A site that mixes exposed hydrocarbon with exposed backbone poses a double problem: a partner must cover the greasy side chains without stranding the polar groups between them. The target here, a DUF4476 domain-containing protein from Bacteroidota, presents such a surface of loops and helices to a helical minibinder of 65 residues. Every structure and outcome described is a computational prediction, untested by experiment.

Target sequence: MKKTILTFLIIILNLNLSFSQTKSEIDSLLNGISETENSKEITKSEQAKKIIAFGENSLTTLAEFFTDSTETKVKSECQERNLTKGEIAIIMADQIEFMPYGTLTGIQNCLLTFCKNNPNLVEYYFWAIKRDGVQNFQKKYIDWLKSDEHKKYTPLFVRKTEKEIEKQEKKKARKEKREKRRAEKNK

Starting binder: MSFEDLINLASDEETKEMKKRFEELAEDNGLTLEEAIKKFIFALGGYSPEEVERLAKKMLKKIEQ

Folding the sequences together gives this model.
């Protein structure tokens, strides 16, 4: 009976530790990313890879940084200025799970030709986010994460791990093999 | 103008430019070409999951032919 209670407490503690990515830890990683010289390269850093690996469960905590107006040394040629720490956090959230920028900002223009050789499509929307208030964007994003509508998209747009990709490729290969065998038997 | 109208009305030269941009987006983000197109359509907003899938395949067919 006491062993069962202790086991339950250990499970709860492990769940809390596994679920809880501290604001301090994300802050430290964002500071590391902020040392990058060019916005085109921020997603390639070791710190960026660590944030991406935290996955969708870290998005609410990461979103707390959207309003951080601290200027960094990260230069954006597309913006012709340095990015704020908040803007870096927005880019990192988009890397974890695709953002619906048009829905969140109300901007419906084509953005594909915005800035040559820039992987960060969200930068096209930074003017609207800044104009309308980054606190407003943060709230809309958090509300989107909680919404029933968001749940419809999550399986499609969360970046997959290498293990998940390998599993899907094996499943696809088995299905195709079965279909090929069935087609040959029916000739 | 909807994204589907853009696909239907794009000239051959505009289609080539969109292909180049999607290929660059895919490479820079570690995505397949189809995933990059889906990301773009989703970014626009206002499309259901089924519409994102359908329009991405339509765009992919156009730029690969």

At the outset, binder helix 2 lies against target Leu112, Pro119 and Leu121. Helix 3 crosses the target segment from Phe98 to Gly102, and helix 4 meets the target helix bearing Tyr153 and Phe157. Each candidate makes one substitution in the current lead, initially the starting binder.

Glu24Phe, in binder helix 2, improves predicted binding. The glutamate only grazes target Asn117, whereas the phenyl ring lies along Asn117, Asn118 and Pro119. Binder Arg21 also gains hydrogen bonds to the backbone of target Phe114 and Lys116, so the benefit may combine better loop coverage with a better placed neighbor. The substitution is kept.

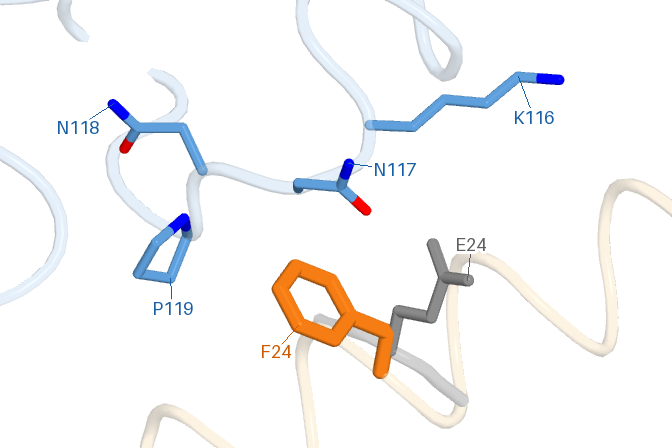
Glu24Phe beside target Lys116 to Pro119, with the old side chain in gray, the new in orange and target residues in blue. In every panel, a dashed line is a polar contact in that particular model; some don't hold up in repeat predictions, and the text doesn't count them.

Gly30Gln, in the loop after binder helix 2, is favored by the calculation. Glycine and glutamine alike make only marginal contact with target Arg159, so the contacts do not explain the gain. Gln30 joins Phe24 in the current lead.

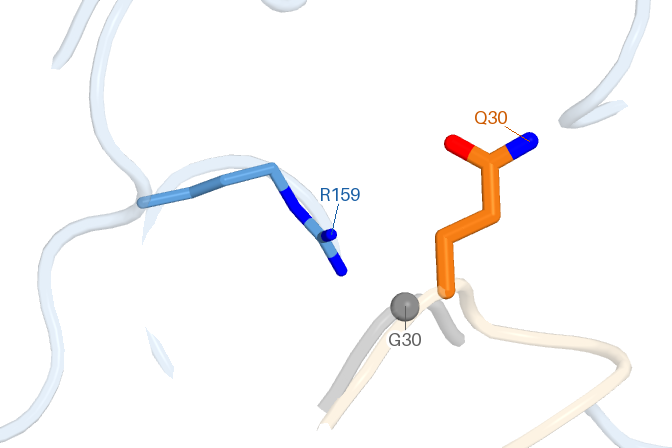
Gly30Gln near target Arg159.

Phe24Glu, which restores the original residue, underperforms in silico. Packing along target Asn117 to Pro119 dwindles to a brush with Asn117, and binder Arg21 loses its bonds to target Phe114 and Lys116. The ring thus remains useful with Gln30 present, and it stays.

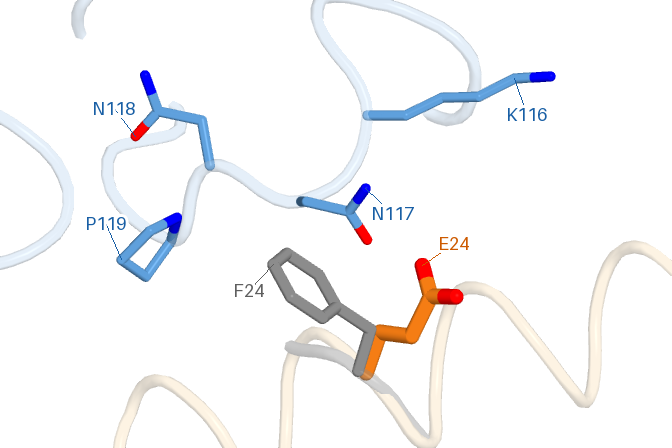
Phe24Glu beside target Lys116 to Pro119.

Arg21Ile, in helix 2, is inferior by the score. Arginine rests against target Leu112 and Lys116 and hydrogen-bonds to the backbone of Leu112, Phe114, Lys116 and Asn118; isoleucine holds no lasting contact. A long side chain tipped with hydrogen-bond donors probably suits this loop's carbonyls as a short hydrocarbon cannot. Arg21 is retained.

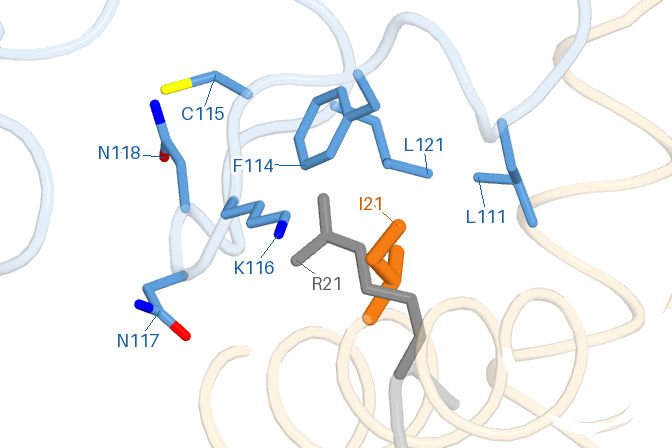
Arg21Ile with target Leu111, Phe114 to Asn118, and Leu121.

Phe40Val, in helix 3, leaves predicted binding essentially unchanged. Valine gives up target Leu111 but keeps Leu112, while binder Lys39 picks up contact with target Leu121. Either the full ring is dispensable or the new contact offsets its loss. The current lead keeps Phe40.

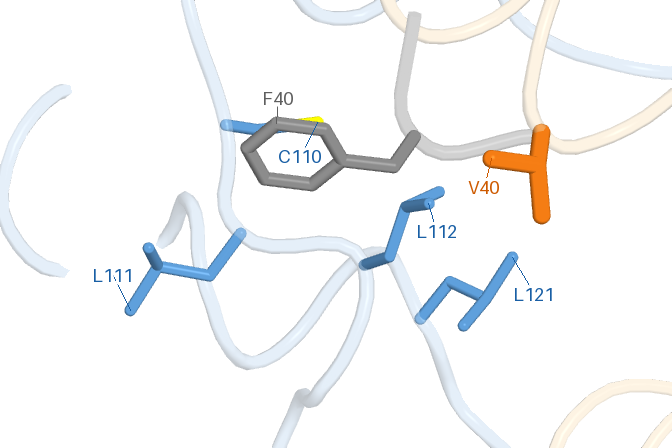
Phe40Val with target Cys110, Leu111, Leu112 and Leu121.

Glu17Lys reverses a charge in helix 2 and performs on a par with the current lead in silico. The salt bridge to target Lys116 disappears, and the new lysine finds no stable partner. Ion pairs open to water often contribute little, which may be the case here. The substitution is not adopted.

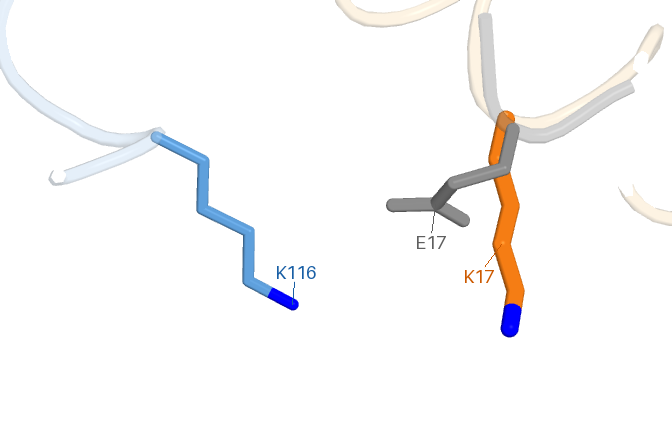
Glu17Lys near target Lys116.

With Phe42His, in helix 3, the candidate outperforms the current lead in silico. Phenylalanine sits among target Phe98, Met99, Pro100, Trp144, Tyr153 and Phe157. Histidine keeps all but Trp144 and adds a hydrogen bond to the Phe98 backbone, while binder Glu35 gains a salt bridge with target Lys160. Imidazole plausibly preserves flat ring packing while satisfying a polar group in the pocket. His42 is carried forward.

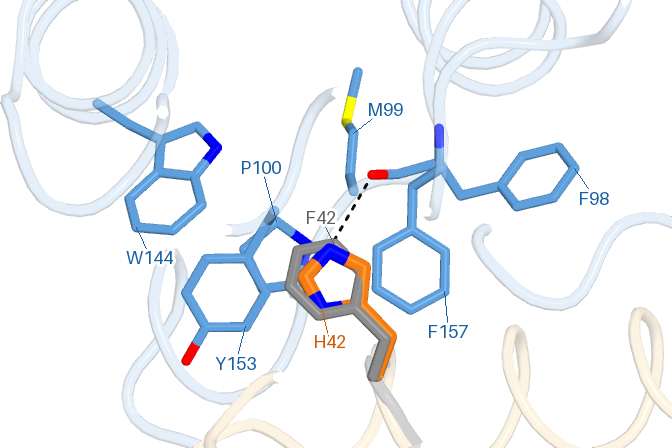
Phe42His among target Phe98, Met99, Pro100, Trp144, Tyr153 and Phe157.

Pro49Thr, in helix 4, sharply reduces predicted binding. Proline lies against target Lys152 and Tyr153, whereas threonine meets Tyr153 and Leu156. The hydrogen bond from the binder's Tyr47 backbone to target Tyr153 is lost, as is that from binder Arg21 to target Lys116. Proline's rigidity may set the geometry of the preceding loop, and it is retained.

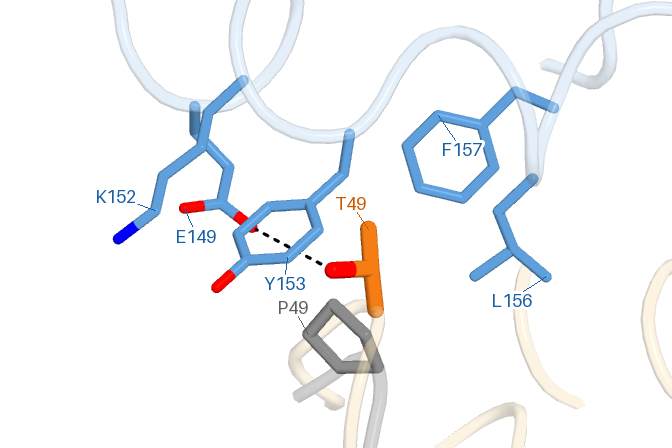
Pro49Thr with target Glu149, Lys152, Tyr153, Leu156 and Phe157.

The calculation is indifferent to Lys38Arg, in helix 3. Lysine leans on target Leu156 and Phe157, and arginine on Phe157 alone. Both carry their charge on a long aliphatic stem, which probably serves this hydrophobic patch about equally well. Lys38 stays.

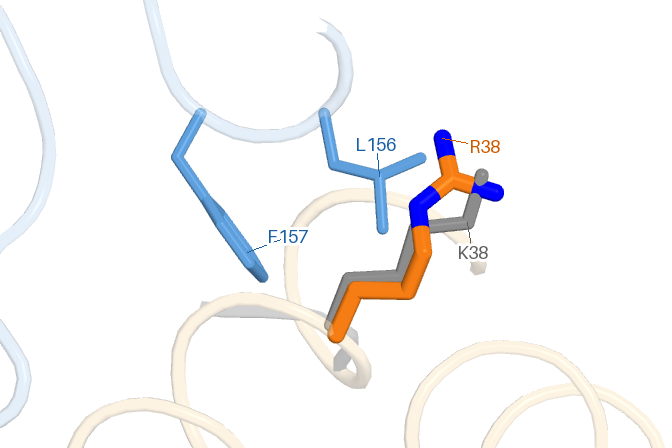
Lys38Arg beside target Leu156 and Phe157.

Asp28Trp, in helix 2, is about equal by the score. Aspartate pairs with target Lys44 and touches Pro119. Tryptophan instead contacts target Lys40, Thr43 and Asn120, hydrogen-bonding to the Lys40 backbone and, through its own backbone, to Thr43. Binder Arg21 meanwhile loses its bond to target Asn118. Gains and losses appear to cancel, and Asp28 remains.

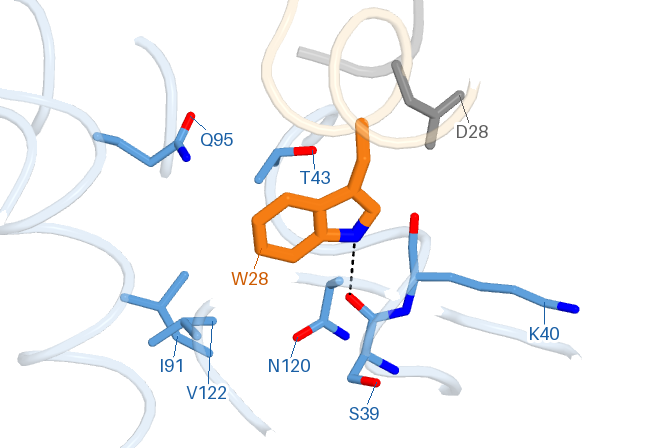
Asp28Trp with nearby target residues, including Lys40, Thr43 and Asn120.

After Glu17Asn, predicted binding is much the same. The neutral amide forfeits the salt bridge to target Lys116 and forms nothing persistent in its place. Together with the lysine result, this suggests that charge at binder position 17 matters little. The current lead stands.

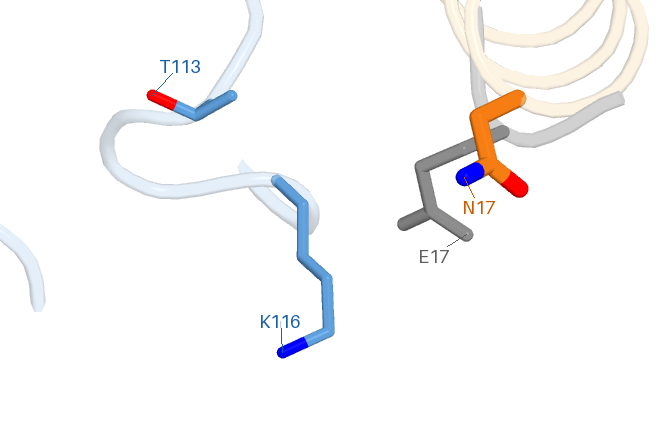
Glu17Asn near target Thr113 and Lys116.

His42Leu is strongly disfavored by the calculation. Leucine still reaches target Phe98, Tyr153 and Phe157 but loses Met99, Pro100 and the hydrogen bond to Phe98. Helix 2 contacts also shift: binder Met18 and Arg21 engage target Leu111, Arg21 loses its bonds to target Lys116 and Asn118, and binder Phe22 leaves target Leu112. Since phenylalanine also lacks the hydrogen bond yet spans the pocket, ring shape probably matters alongside polarity. His42 is kept.

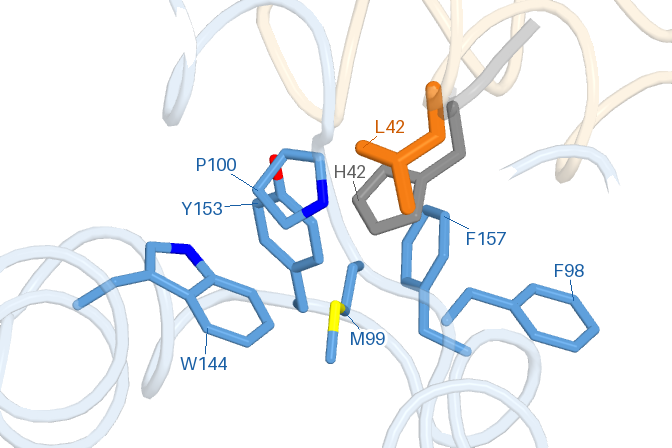
His42Leu among target Phe98, Met99, Pro100, Trp144, Tyr153 and Phe157.

Leu25Ala, in helix 2, underperforms by a wide margin in silico. Leucine covers target Pro119 and Leu121, but the alanine candidate cannot be placed reliably on the target, so its contacts are unknown. A reasonable inference is that Leu25 supplies a hydrophobic anchor that a methyl group cannot replace. The leucine stays.

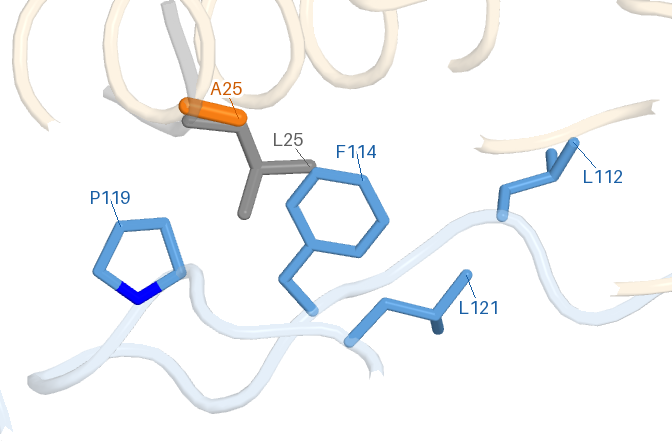
Leu25Ala with target Leu112, Phe114, Pro119 and Leu121.

Phe40Tyr is neither favored nor disfavored by the calculation. In the current lead, phenylalanine contacts target Cys110 and Leu112; tyrosine lies against Leu111 and Leu112 and hydrogen-bonds to their backbone. These bonds may merely repay the cost of stripping water from the hydroxyl. The substitution is set aside.

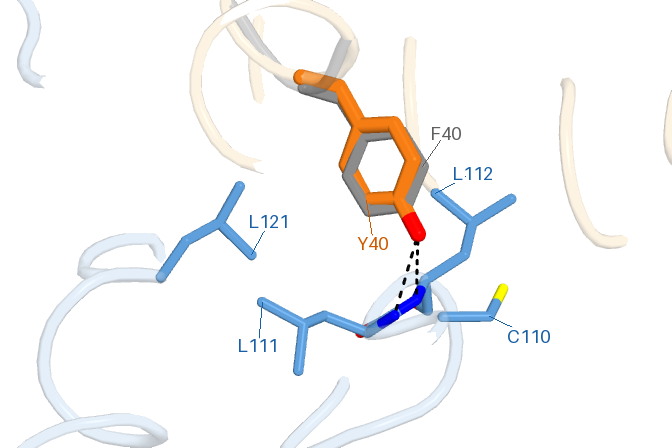
Phe40Tyr with target Cys110, Leu111, Leu112 and Leu121.

Lys38Ala reduces predicted binding. Contact with target Leu156 and Phe157 shrinks to a glancing touch on Phe157. Binder Arg21 also loses its bonds to target Lys116 and Asn118, and binder Asp28 its salt bridge with target Lys44. Given that arginine is tolerated, side-chain length seems important, although a role for charge cannot be excluded. Lys38 is retained.

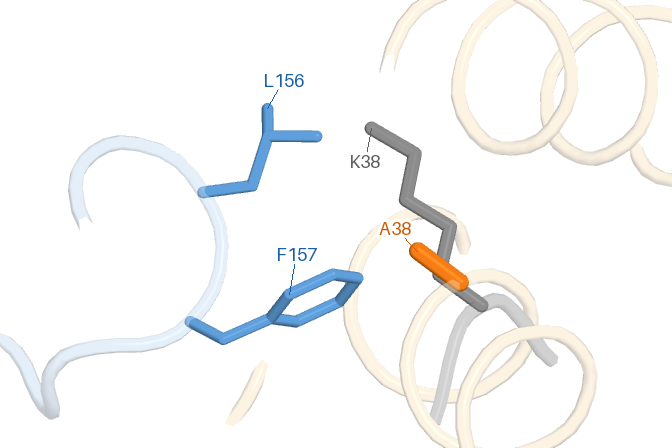
Lys38Ala beside target Leu156 and Phe157.

Leu44Asn, in helix 3, proves inferior by the score. Leucine only skims target Gly102, Ile107, Gln108, Cys110 and Tyr125, and asparagine sits just as loosely, exchanging Ile107 for Asn109. These local contacts explain little. The cost may be indirect, since binder Arg21 loses its bonds to target Phe114 and Lys116 and its packing against Lys116. Leu44 remains.

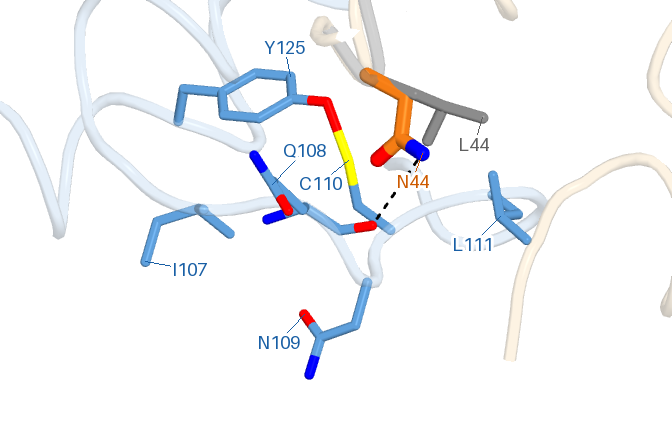
Leu44Asn with target Ile107 to Leu111 and Tyr125.

The best design overall combines Glu24Phe, Gly30Gln and Phe42His. It is far superior to the starting binder by the score, and its interface is predicted with confidence.

Final binder: MSFEDLINLASDEETKEMKKRFEFLAEDNQLTLEEAIKKFIHALGGYSPEEVERLAKKMLKKIEQ

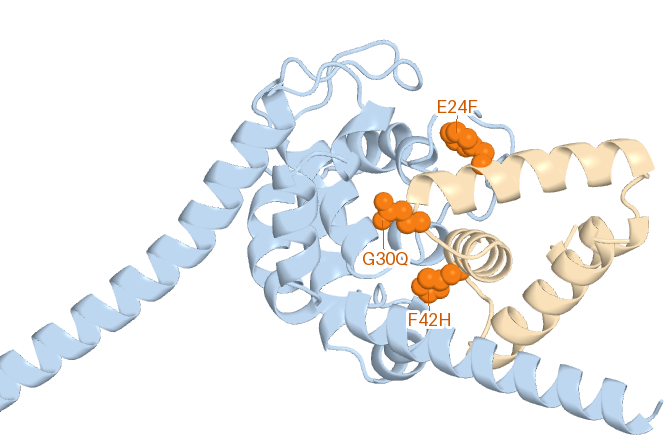
The whole final complex, with the target in pale blue, the binder in pale orange and the side chains that differ from the start as orange spheres.

The predictions favor a binder that engages two regions of this target. Along the target stretch from Leu112 to Leu121, they call for a long hydrogen-bond donor at binder position 21, an aromatic ring at 24 and a substantial hydrophobic side chain at 25. Around target Phe98, Tyr153 and Phe157, they prefer a flat ring able to hydrogen-bond at binder position 42, a long lysine or arginine at 38 and proline at 49. Glutamine at 30 and leucine at 44 are also favored over the alternatives tried, for less evident reasons.

Binder positions 17, 28 and 40 tolerate the replacements examined, but extra bulk or hydrogen bonds there bring no predicted gain. The changes to avoid, by the calculation, are those that shorten the side chains at 21, 25 or 38, return position 24 to glutamate, exchange the ring at 42 for leucine, put a small amide at 44 or give up the proline at 49.